The starting design is a 64-residue minibinder set against a RimJ/RimL family protein N-acetyltransferase from Chitinophagaceae. Every structure and binding outcome here comes from computation, and none from experiment.

Target sequence: MKTIATLTGKNDVKLKAIERSDLEDMAVLANDPAVAANLRDTFPSPYSLKDAEEFLSLIEQGKLNHVWGIYAKDKIAGAITLTPQTDIYRHSAEIGYWLGAPFHGKGIMTEAVSLLTEYAFREMNILRIYAGVFAYNEDSQKVLMKSGYHLEAVKVKAVIKNDVLHDEHLMVRMNI

Starting binder sequence: RRYTAEDLGLTEEEYELFARMFRRRLGEEAYRRFVAVFTDGDSSESDAEAVEAAIRDLLTPFAA

Here is the predicted structure of the unmutated complex.
């Protein structure tokens, strides 16, 4: 299994490989409808330990790459990913993440996003990182703005969640 | 035609994992379609493409 780099930030925040011993705690945090409301429909809701085990299995099998657990004071708090693009987009990557409710409002996600963004620019030959955010997810947009991202576009009614169409906000940070 | 796990880029271990994920996350109908691609001799290219697209969706992790 390929190992990913451990990234250490301020405020006892670390990004590192998700450990099998953390899966019960991760599943409890992920099992929150407020978390699922901000993510793709393939993110389970309800979220079970079996869902966490499947996620880690995909990572171990190399089907998911560039996945970090977000750790605050050595406790799993969420997850964050990069998805490098290909062909003419090969210097671009999509960032995605979630954080368990007990860890909100403490600067943890802002630190995690900043850490991974700077790592991607320095180590992964990435020049552009983007995030698609539901327009209603104001907290994520604030995290991204604090991490140096800007609103590049509003994709009008581009996404559907719970049978309602929503605008998608395209947030971008450049390394140029 | 009948497809193999290898035709869709899956090892046998991965086949079992995706079969469980199809059933639990996408539902019984999606699961039946997944299994049928590998067991029924009359699956079309478009049937296989639909399963591949669903696999890609399951492999696209979080939004922000």
């Amino acid at each position: 299994m390929k190992t990913i780099a451990t990234l250490t930030g301020k405020n006892d925040v670390k990004l590192k490989a998700i450990e099998r011993s953390d899966l019960e705690d991760m599943a409890v945090l992920a099992n929150d409808p407020a978390v699922a409301a901000n993510l793709r429909d393939t993110f389970p809701s309800p979220y079970s330990l079996k869902d966490a085990e499947e996620f880690l299995s995909l990572i171990e099998q190399g089907k998911l790459n560039h996945v970090w657990g977000i750790y605050a004071k050595d406790k799993i708090a969420g997850a964050i990913t990069l998805t490098p693009q290909t062909d003419i987009y090969r210097h671009s990557a999509e960032i995605g993440y979630w954080l368990g409710a007990p860890f909100h409002g403490k600067g943890i996600m802002t630190e995690a996003v900043s850490l991974l963004t700077e790592y991607a620019f320095r180590e992964m030959n990435i020049l552009r990182i983007y995030a698609g955010v539901f327009a209603y997810n104001e907290d994520s947009q604030k995290v991204l703005m604090k991490s140096g991202y800007h609103l590049e576009a509003v994709k009008v009614k581009a996404v559907i969640k719970n049978d309602v169409l929503h605008d998608e906000h395209l947030m971008v940070r450049m390394n140029i | 035609r009948r497809y193999t796990a290898e035709d869709l880029g899956l090892t046998e271990e991965e086949y079992e994992l995706f079969a469980r994920m199809f059933r639990r996350r996408l539902g019984e109908e999606a699961y039946r379609r997944f299994v049928a691609v590998f067991t029924d001799g009359d699956s079309s290219e478009s049937d296989a493409e639909a399963v591949e697209a669903a696999i890609r969706d399951l492999l696209t992790p979080f939004a922000a």

The binder's first helix lies along a target helix. Binder Leu17, Phe18 and Met21 gather around target Leu58, binder Arg24 and Arg25 form salt bridges with target Asp51 and Glu54, and binder Glu14 pairs with target Lys63. From the binder's third helix, Leu59 touches target Leu58, Lys63 and Leu64.

In the binder's tail, Phe62 sits in a pocket lined by target Phe43, Phe55, Ala79, Thr81, Gly96, Tyr97 and Trp98. The tail's backbone hydrogen-bonds to target Arg40, Tyr97, Asn137 and Ser140. Each step edits the current lead, initially this design, and is compared with it.

Step 1. Does binding survive Leu17→Phe, Phe18→Met and Ala63→Met intact?

Prediction: No, it weakens. In the current lead, positions 17 and 18 rest on target Leu58, and Ala63 lies against target Leu39. The variant cannot be placed reliably, so its contacts are unknown. All the replacements are hydrophobic, which suggests a problem of shape, though no single edit can be blamed.

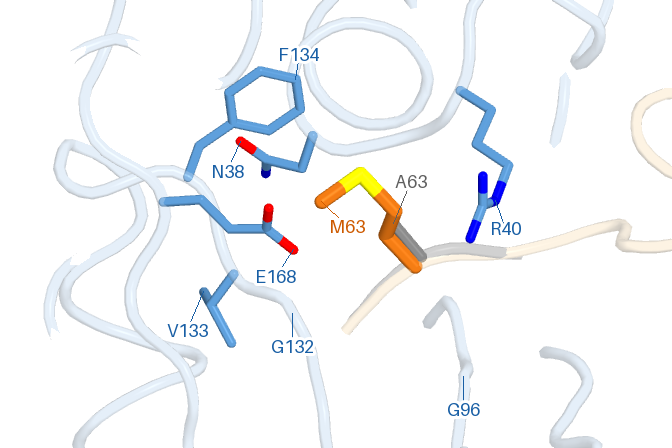
Ala63→Met with target Asn38, Arg40 and Phe134, showing the old side chain in gray, the new one in orange and target residues in blue. Only one of the repeated predictions is pictured each time, with dashes for its possible hydrogen bonds; the text counts only contacts that most of the models share.

Step 2. What do Glu13→Asp and Phe62→Leu do to binding?

Prediction: They impair it. Binder Glu13 only grazes target Gln61, whereas Phe62 is surrounded by the pocket. No dependable pose emerges, but leucine plausibly fits the pocket's aromatic walls less well than a broad, flat ring.

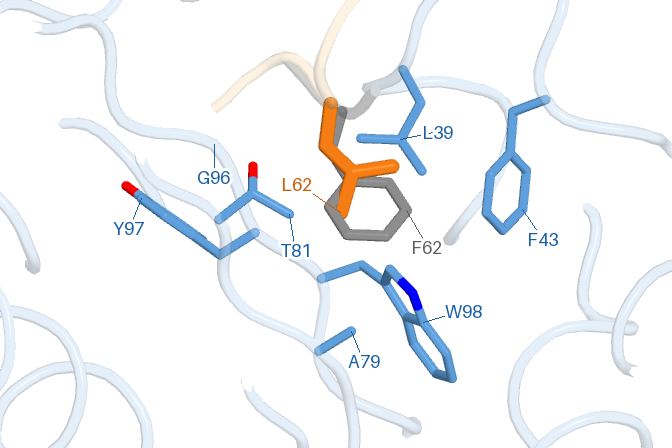
Phe62→Leu with target Phe43, Tyr97 and Trp98.

Step 3. Should the variant with Arg25→Lys, Leu58→Val and Leu59→His bind worse than the current lead?

Prediction: Yes, far worse. Before the edits, Arg25 pairs with target Asp51 and Glu54, binder Leu58 touches target Thr42, and Leu59 meets the target's leucines. The new arrangement is uncertain. Lysine keeps the charge, but valine is less suited to a helix and histidine brings polarity to a greasy patch, and either could contribute.

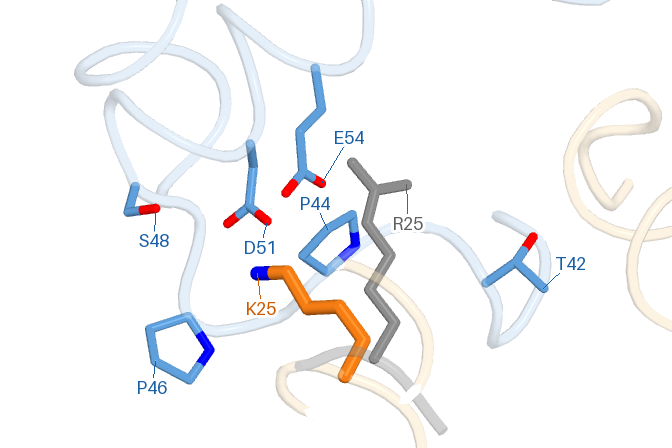
Arg25→Lys, overlaid on the earlier design's pose, with target Pro44, Asp51 and Glu54.

Step 4. What outcome is expected from Arg25→Asn, Phe62→Asp and Ala63→Tyr?

Prediction: Binding is likely to be greatly impaired. With no trustworthy pose, the reasons are inferred. Asparagine cannot keep the salt bridges of Arg25, aspartate would bury a charge in the Phe62 pocket, and tyrosine adds bulk where Ala63 meets target Leu39.

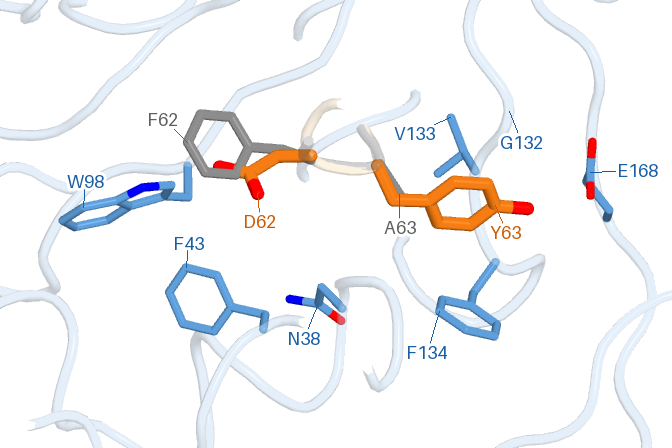
Ala63→Tyr and Phe62→Asp with target Phe43, Trp98 and Phe134.

Step 5. Does binding hold up under Arg24→Leu and Phe62→His?

Prediction: No, it weakens sharply. Leucine removes the charge that pairs position 24 with target Asp51 and Glu54. Histidine offers the pocket a ring, but a smaller and more polar one. Either loss could matter, and the variant has no clear placement to inspect.

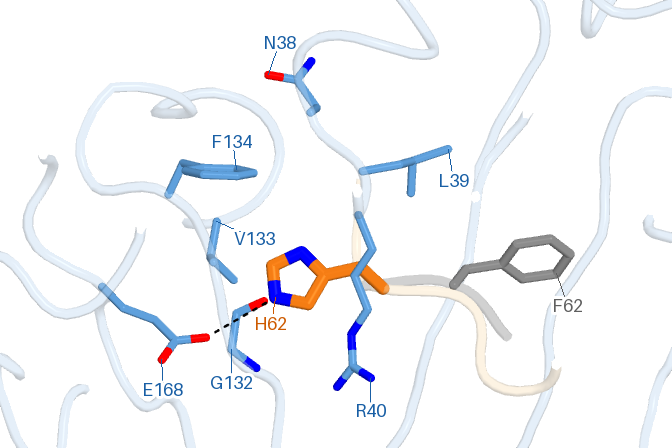
Phe62→His with target Asn38, Leu39 and Arg40.

Step 6. How do Leu17→His and Leu59→Gln affect binding?

Prediction: They impair it severely. Both original leucines touch target Leu58, each from a different binder helix. The new contacts are unresolved, but polar replacements probably cover this hydrophobic spot poorly, even with the tail sequence unchanged.

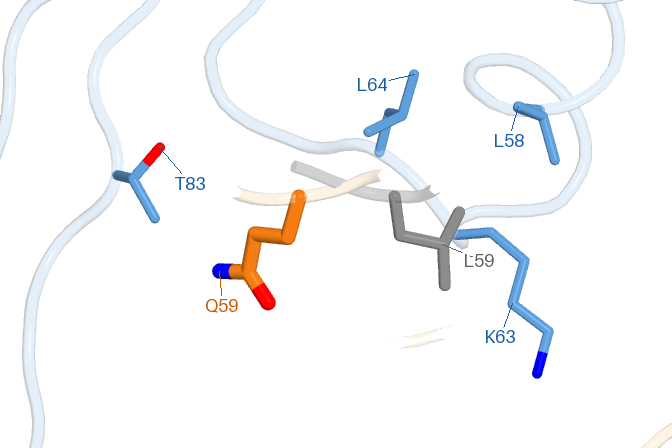
Leu59→Gln, overlaid on the earlier design's pose, with target Leu58, Lys63 and Leu64.

Step 7. Would Glu14→Gln, Phe18→Arg and Phe62→Val make binding worse than in the current lead?

Prediction: Yes, much worse. Glutamine gives up the salt bridge to target Lys63, arginine puts a charge where a ring meets target Leu58, and valine is probably too short for the pocket. These remain inferences, since the modelled pose is unreliable.

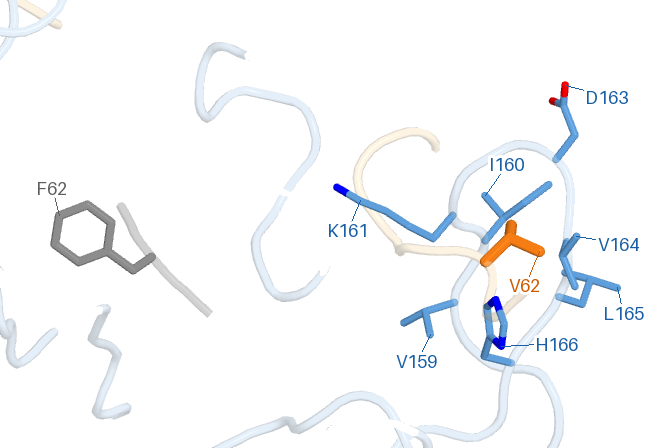
Phe62→Val, overlaid on the earlier design's pose, with target Val159, Ile160 and Leu165.

Step 8. How is binding expected to fare with Gly9→Asp and Glu49→Ala?

Prediction: It is likely to improve. The backbone of binder Gly9 hydrogen-bonds to target Lys63, whereas Asp9 makes no lasting contact, and neither residue at position 49 does. Elsewhere, Arg25 loses its hydrogen bond to the target Asp51 backbone, binder Leu58 leaves target Thr42, and Pro61 leaves target Thr81. The contacts do not explain the gain. Both edits are carried forward into the current lead.

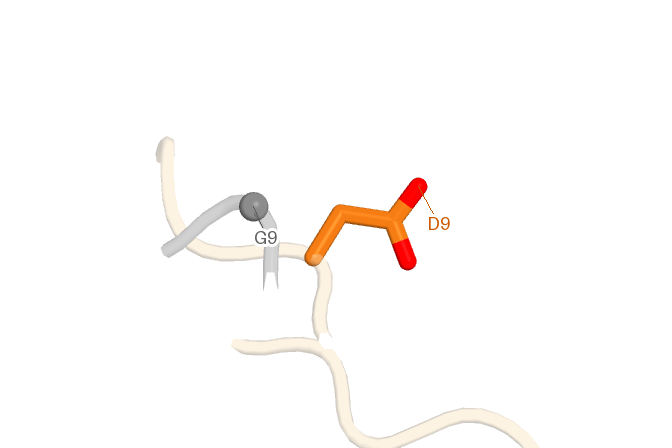
Gly9→Asp, with no target residue near enough to be drawn.

Step 9. Does binding come through Leu59→Phe, Pro61→Gln and Phe62→Pro intact?

Prediction: No, it weakens greatly. In the current lead, Leu59 meets the target's leucines, and the backbones of Pro61 and Phe62 bond to target Arg40. The variant finds no convincing pose. Moving the proline probably reshapes the tail, while also removing the ring that fills the pocket.

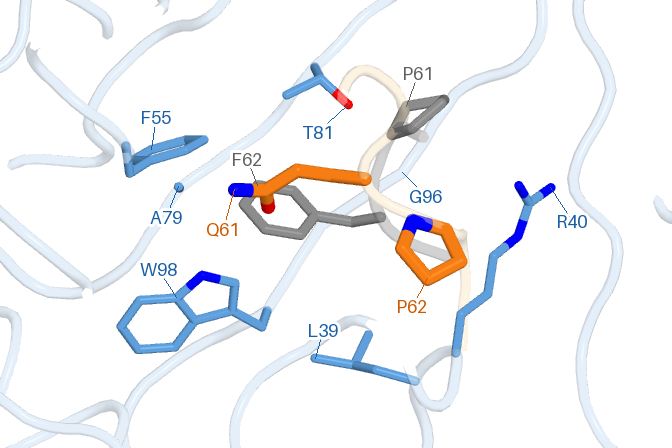
Phe62→Pro and Pro61→Gln with target Arg40, Phe55 and Trp98.

Step 10. What effect do Leu17→Ala, Leu59→Phe and Pro61→Trp have on binding?

Prediction: They impair it heavily. The binder shifts, and Trp61 enters the pocket that held Phe62, touching target Phe43, Phe55 and Trp98. Ala17 loses the leucine's contacts with target Glu54, Ser57 and Leu58, while Phe59 trades target Lys63 for Phe55. Binder Glu14 loses its salt bridge, and Phe62 its bond to target Arg40. An aromatic group in the pocket and new backbone bonds to target Thr42 and Arg40 apparently cannot make up for this.

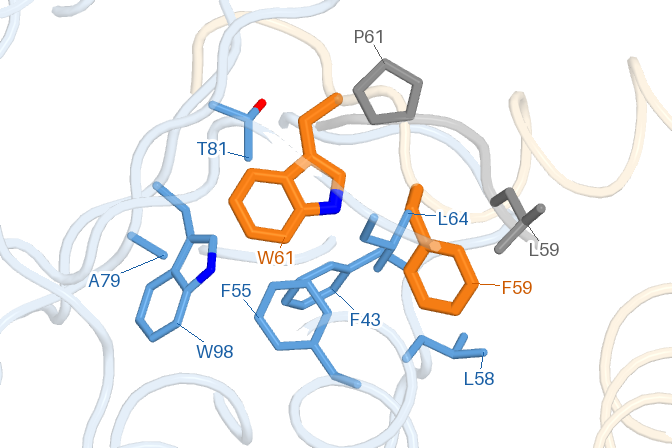
Pro61→Trp and Leu59→Phe with target Phe43, Phe55, Leu58 and Trp98.

Step 11. Should a binder with Met21→Leu, Leu58→Gly and Phe62→Ile fall behind the current lead?

Prediction: Yes, far behind. Met21 lies on target Glu54 and Leu58, while the binder's own Leu58 hardly reaches the target. The variant's placement is uncertain. Glycine may loosen the helix leading into the tail, and branched isoleucine may be a poor match for the pocket.

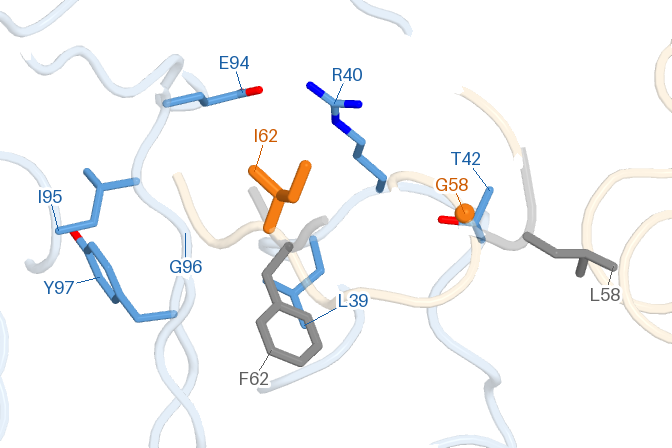
Phe62→Ile and binder Leu58→Gly with target Arg40, Thr42 and Tyr97.

Step 12. What is the expected result of Met21→Tyr and Phe62→Leu?

Prediction: Binding is likely to be much weaker. Tyrosine replaces a flexible chain with a bulky ring beside target Glu54 and Leu58, and the pocket again loses its phenylalanine. No reliable pose shows which matters more. The drop is larger than in step 2, but both the partner edit and the current lead differ.

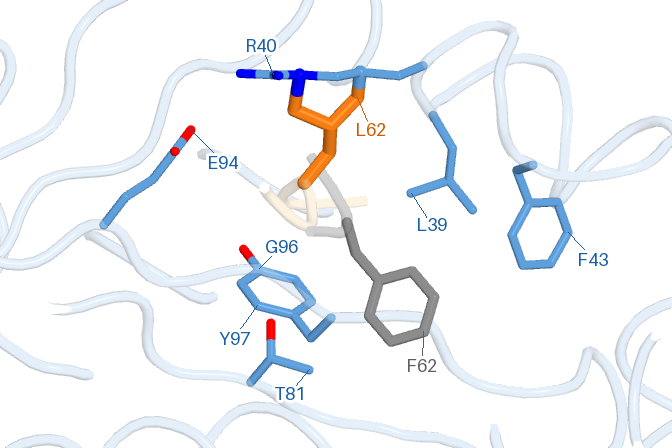
Phe62→Leu with target Leu39, Phe43 and Tyr97.

Step 13. Does binding withstand Asp40→Glu and Leu59→Lys?

Prediction: No, it falls steeply. Binder Asp40 has no stable contact and its edit is conservative, so suspicion rests on position 59. Although the new pose is unclear, lysine would bring a positive charge beside target Leu58, Leu64 and the similarly charged Lys63.

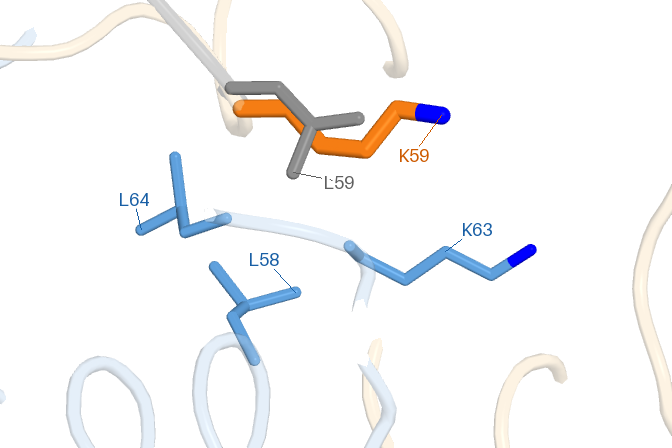
Leu59→Lys with target Leu58, Lys63 and Leu64.

Step 14. What do Arg24→Lys and Arg25→Met do to binding?

Prediction: They impair it greatly. Each arginine pairs with both target Asp51 and Glu54. Lys24 reaches only Asp51, and uncharged Met25 rests on target Thr42 and Pro44. Binder Arg20 picks up Glu54 but comes close to the like charge of target Lys50, and Pro61 loses its bond to target Arg40. The acidic patch seems better served by the original arginines.

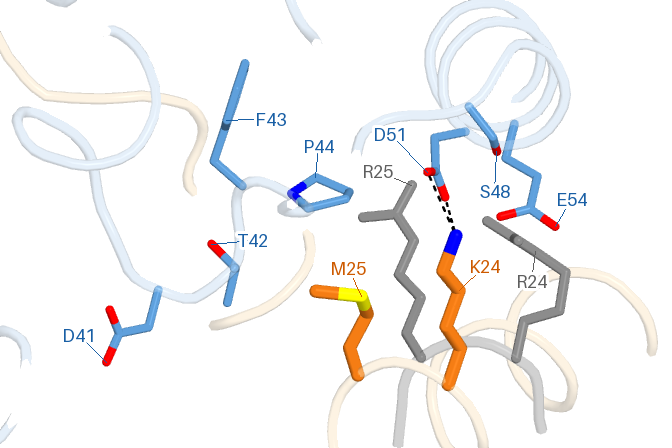
Arg25→Met and Arg24→Lys with target Thr42, Pro44, Asp51 and Glu54.

Step 15. Should Glu14→Thr, Phe18→Leu and Ala19→Lys give worse binding than the current lead?

Prediction: No, about the same. Thr14 gives up the salt bridge but still touches target Lys63 and hydrogen-bonds to target Gln61, while the Asp9 backbone gains a bond to Lys63. Leu18 loses the ring's contact with target Leu58, position 19 stays out of the interface, and binder Leu59 and Ala63 lose some packing. Gains and losses may cancel, and these edits are not kept.

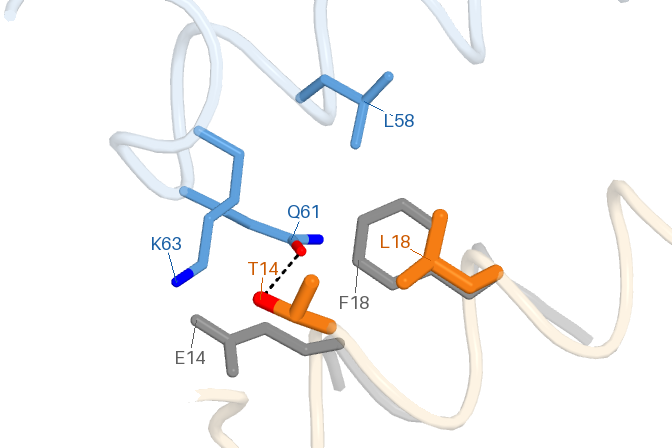
Glu14→Thr and Phe18→Leu with target Leu58, Gln61 and Lys63.

Step 16. What outcome is expected from Ala5→Leu, Asp7→Glu and Glu14→Thr?

Prediction: Binding is likely to be greatly improved. Positions 5 and 7 make no persistent contact before or after. Thr14 nestles against target Gln61 and Lys63, and binder Asp9 takes over the salt bridge to Lys63, adding a backbone hydrogen bond. This exchange may help while Phe18 and Leu59 keep their packing. Threonine cannot take sole credit, since it comes with other edits and also appears in step 15. All three edits pass into the current lead.

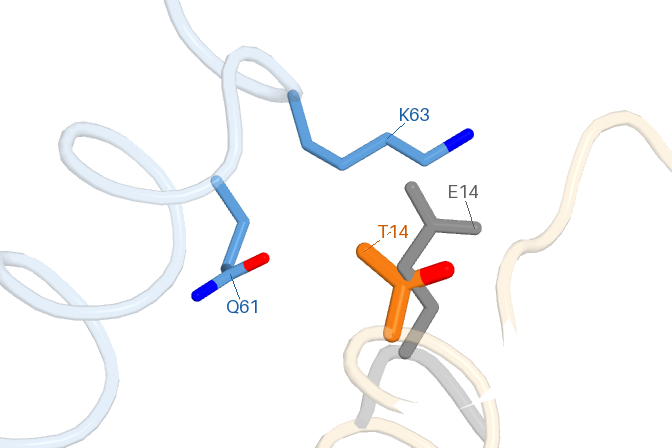
Glu14→Thr with target Gln61 and Lys63.

Step 17. Does binding survive Leu17→His and Phe62→Leu intact?

Prediction: No, it weakens sharply. His17 hydrogen-bonds to target Ser57 but leaves target Leu58. Leu62 stays in the pocket and touches target Leu39, yet loses target Phe55, Ala79 and Tyr97 and the backbone bond to Arg40. New hydrogen bonds from binder Glu13 to target Ser57 and Gln61 appear to be poor compensation.

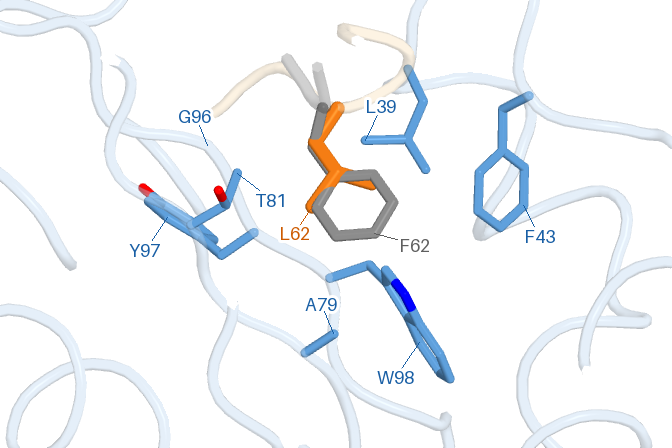
Phe62→Leu with target Phe43, Ala79, Tyr97 and Trp98.

Step 18. How do Leu59→Tyr, Phe62→Leu and Ala63→Leu change binding?

Prediction: They impair it severely. Tyr59 loses target Leu58, and Leu62 loses target Phe55, Ala79, Thr81 and the bond to Arg40. Leu63 keeps the backbone bond to target Tyr97 and extends to target Gly132 and Phe134, while Arg25 regains its salt bridges. These additions seem unable to offset the poorer fit at positions 59 and 62.

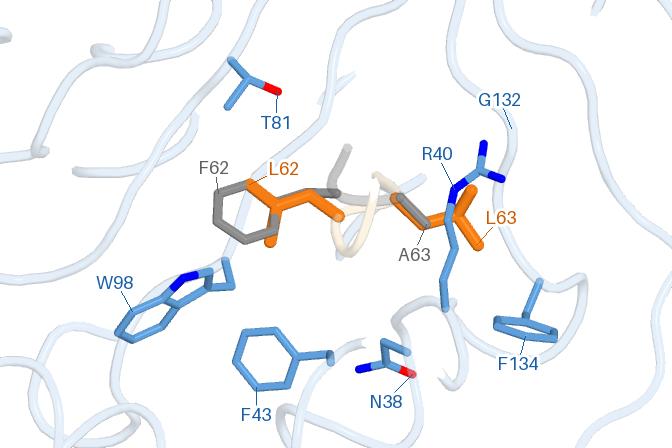
Phe62→Leu and Ala63→Leu with target Phe43, Trp98, Gly132 and Phe134.

The best design overall comes from step 16 and is predicted to bind far better than the start. It carries Ala5→Leu, Asp7→Glu, Gly9→Asp, Glu14→Thr and Glu49→Ala.

Final binder sequence: RRYTLEELDLTEETYELFARMFRRRLGEEAYRRFVAVFTDGDSSESDAAAVEAAIRDLLTPFAA

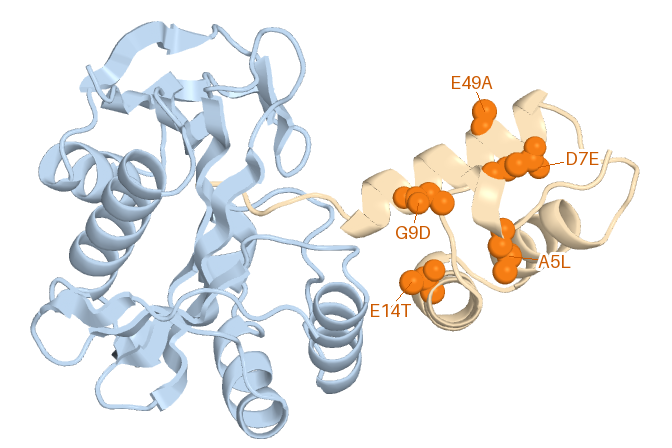
The whole final complex, with the target in pale blue, the binder in pale orange and side chains that differ from the start as orange spheres.

For this target, the predictions favor phenylalanine at binder position 62, in a tail whose backbone bonds to target Arg40, Tyr97, Asn137 and Ser140. They favor hydrophobic cover for target Leu58 from binder Leu17, Phe18, Met21 and Leu59. They also favor keeping both arginines, with Arg24 pairing with target Asp51 and Glu54 and Arg25, in the best design, bonding to the target Thr42 backbone. Near target Lys63, the preferred combination includes an acidic Asp9 and a compact Thr14.

Because the edits always come in groups, each preference is an inference. The predictions argue against smaller or polar residues at position 62, polar or bulky aromatic ones at 17 and 59, and loss of positive charge at 24 and 25. New contacts at the edges are not expected to repay a poorly filled pocket or a loosened hydrophobic patch.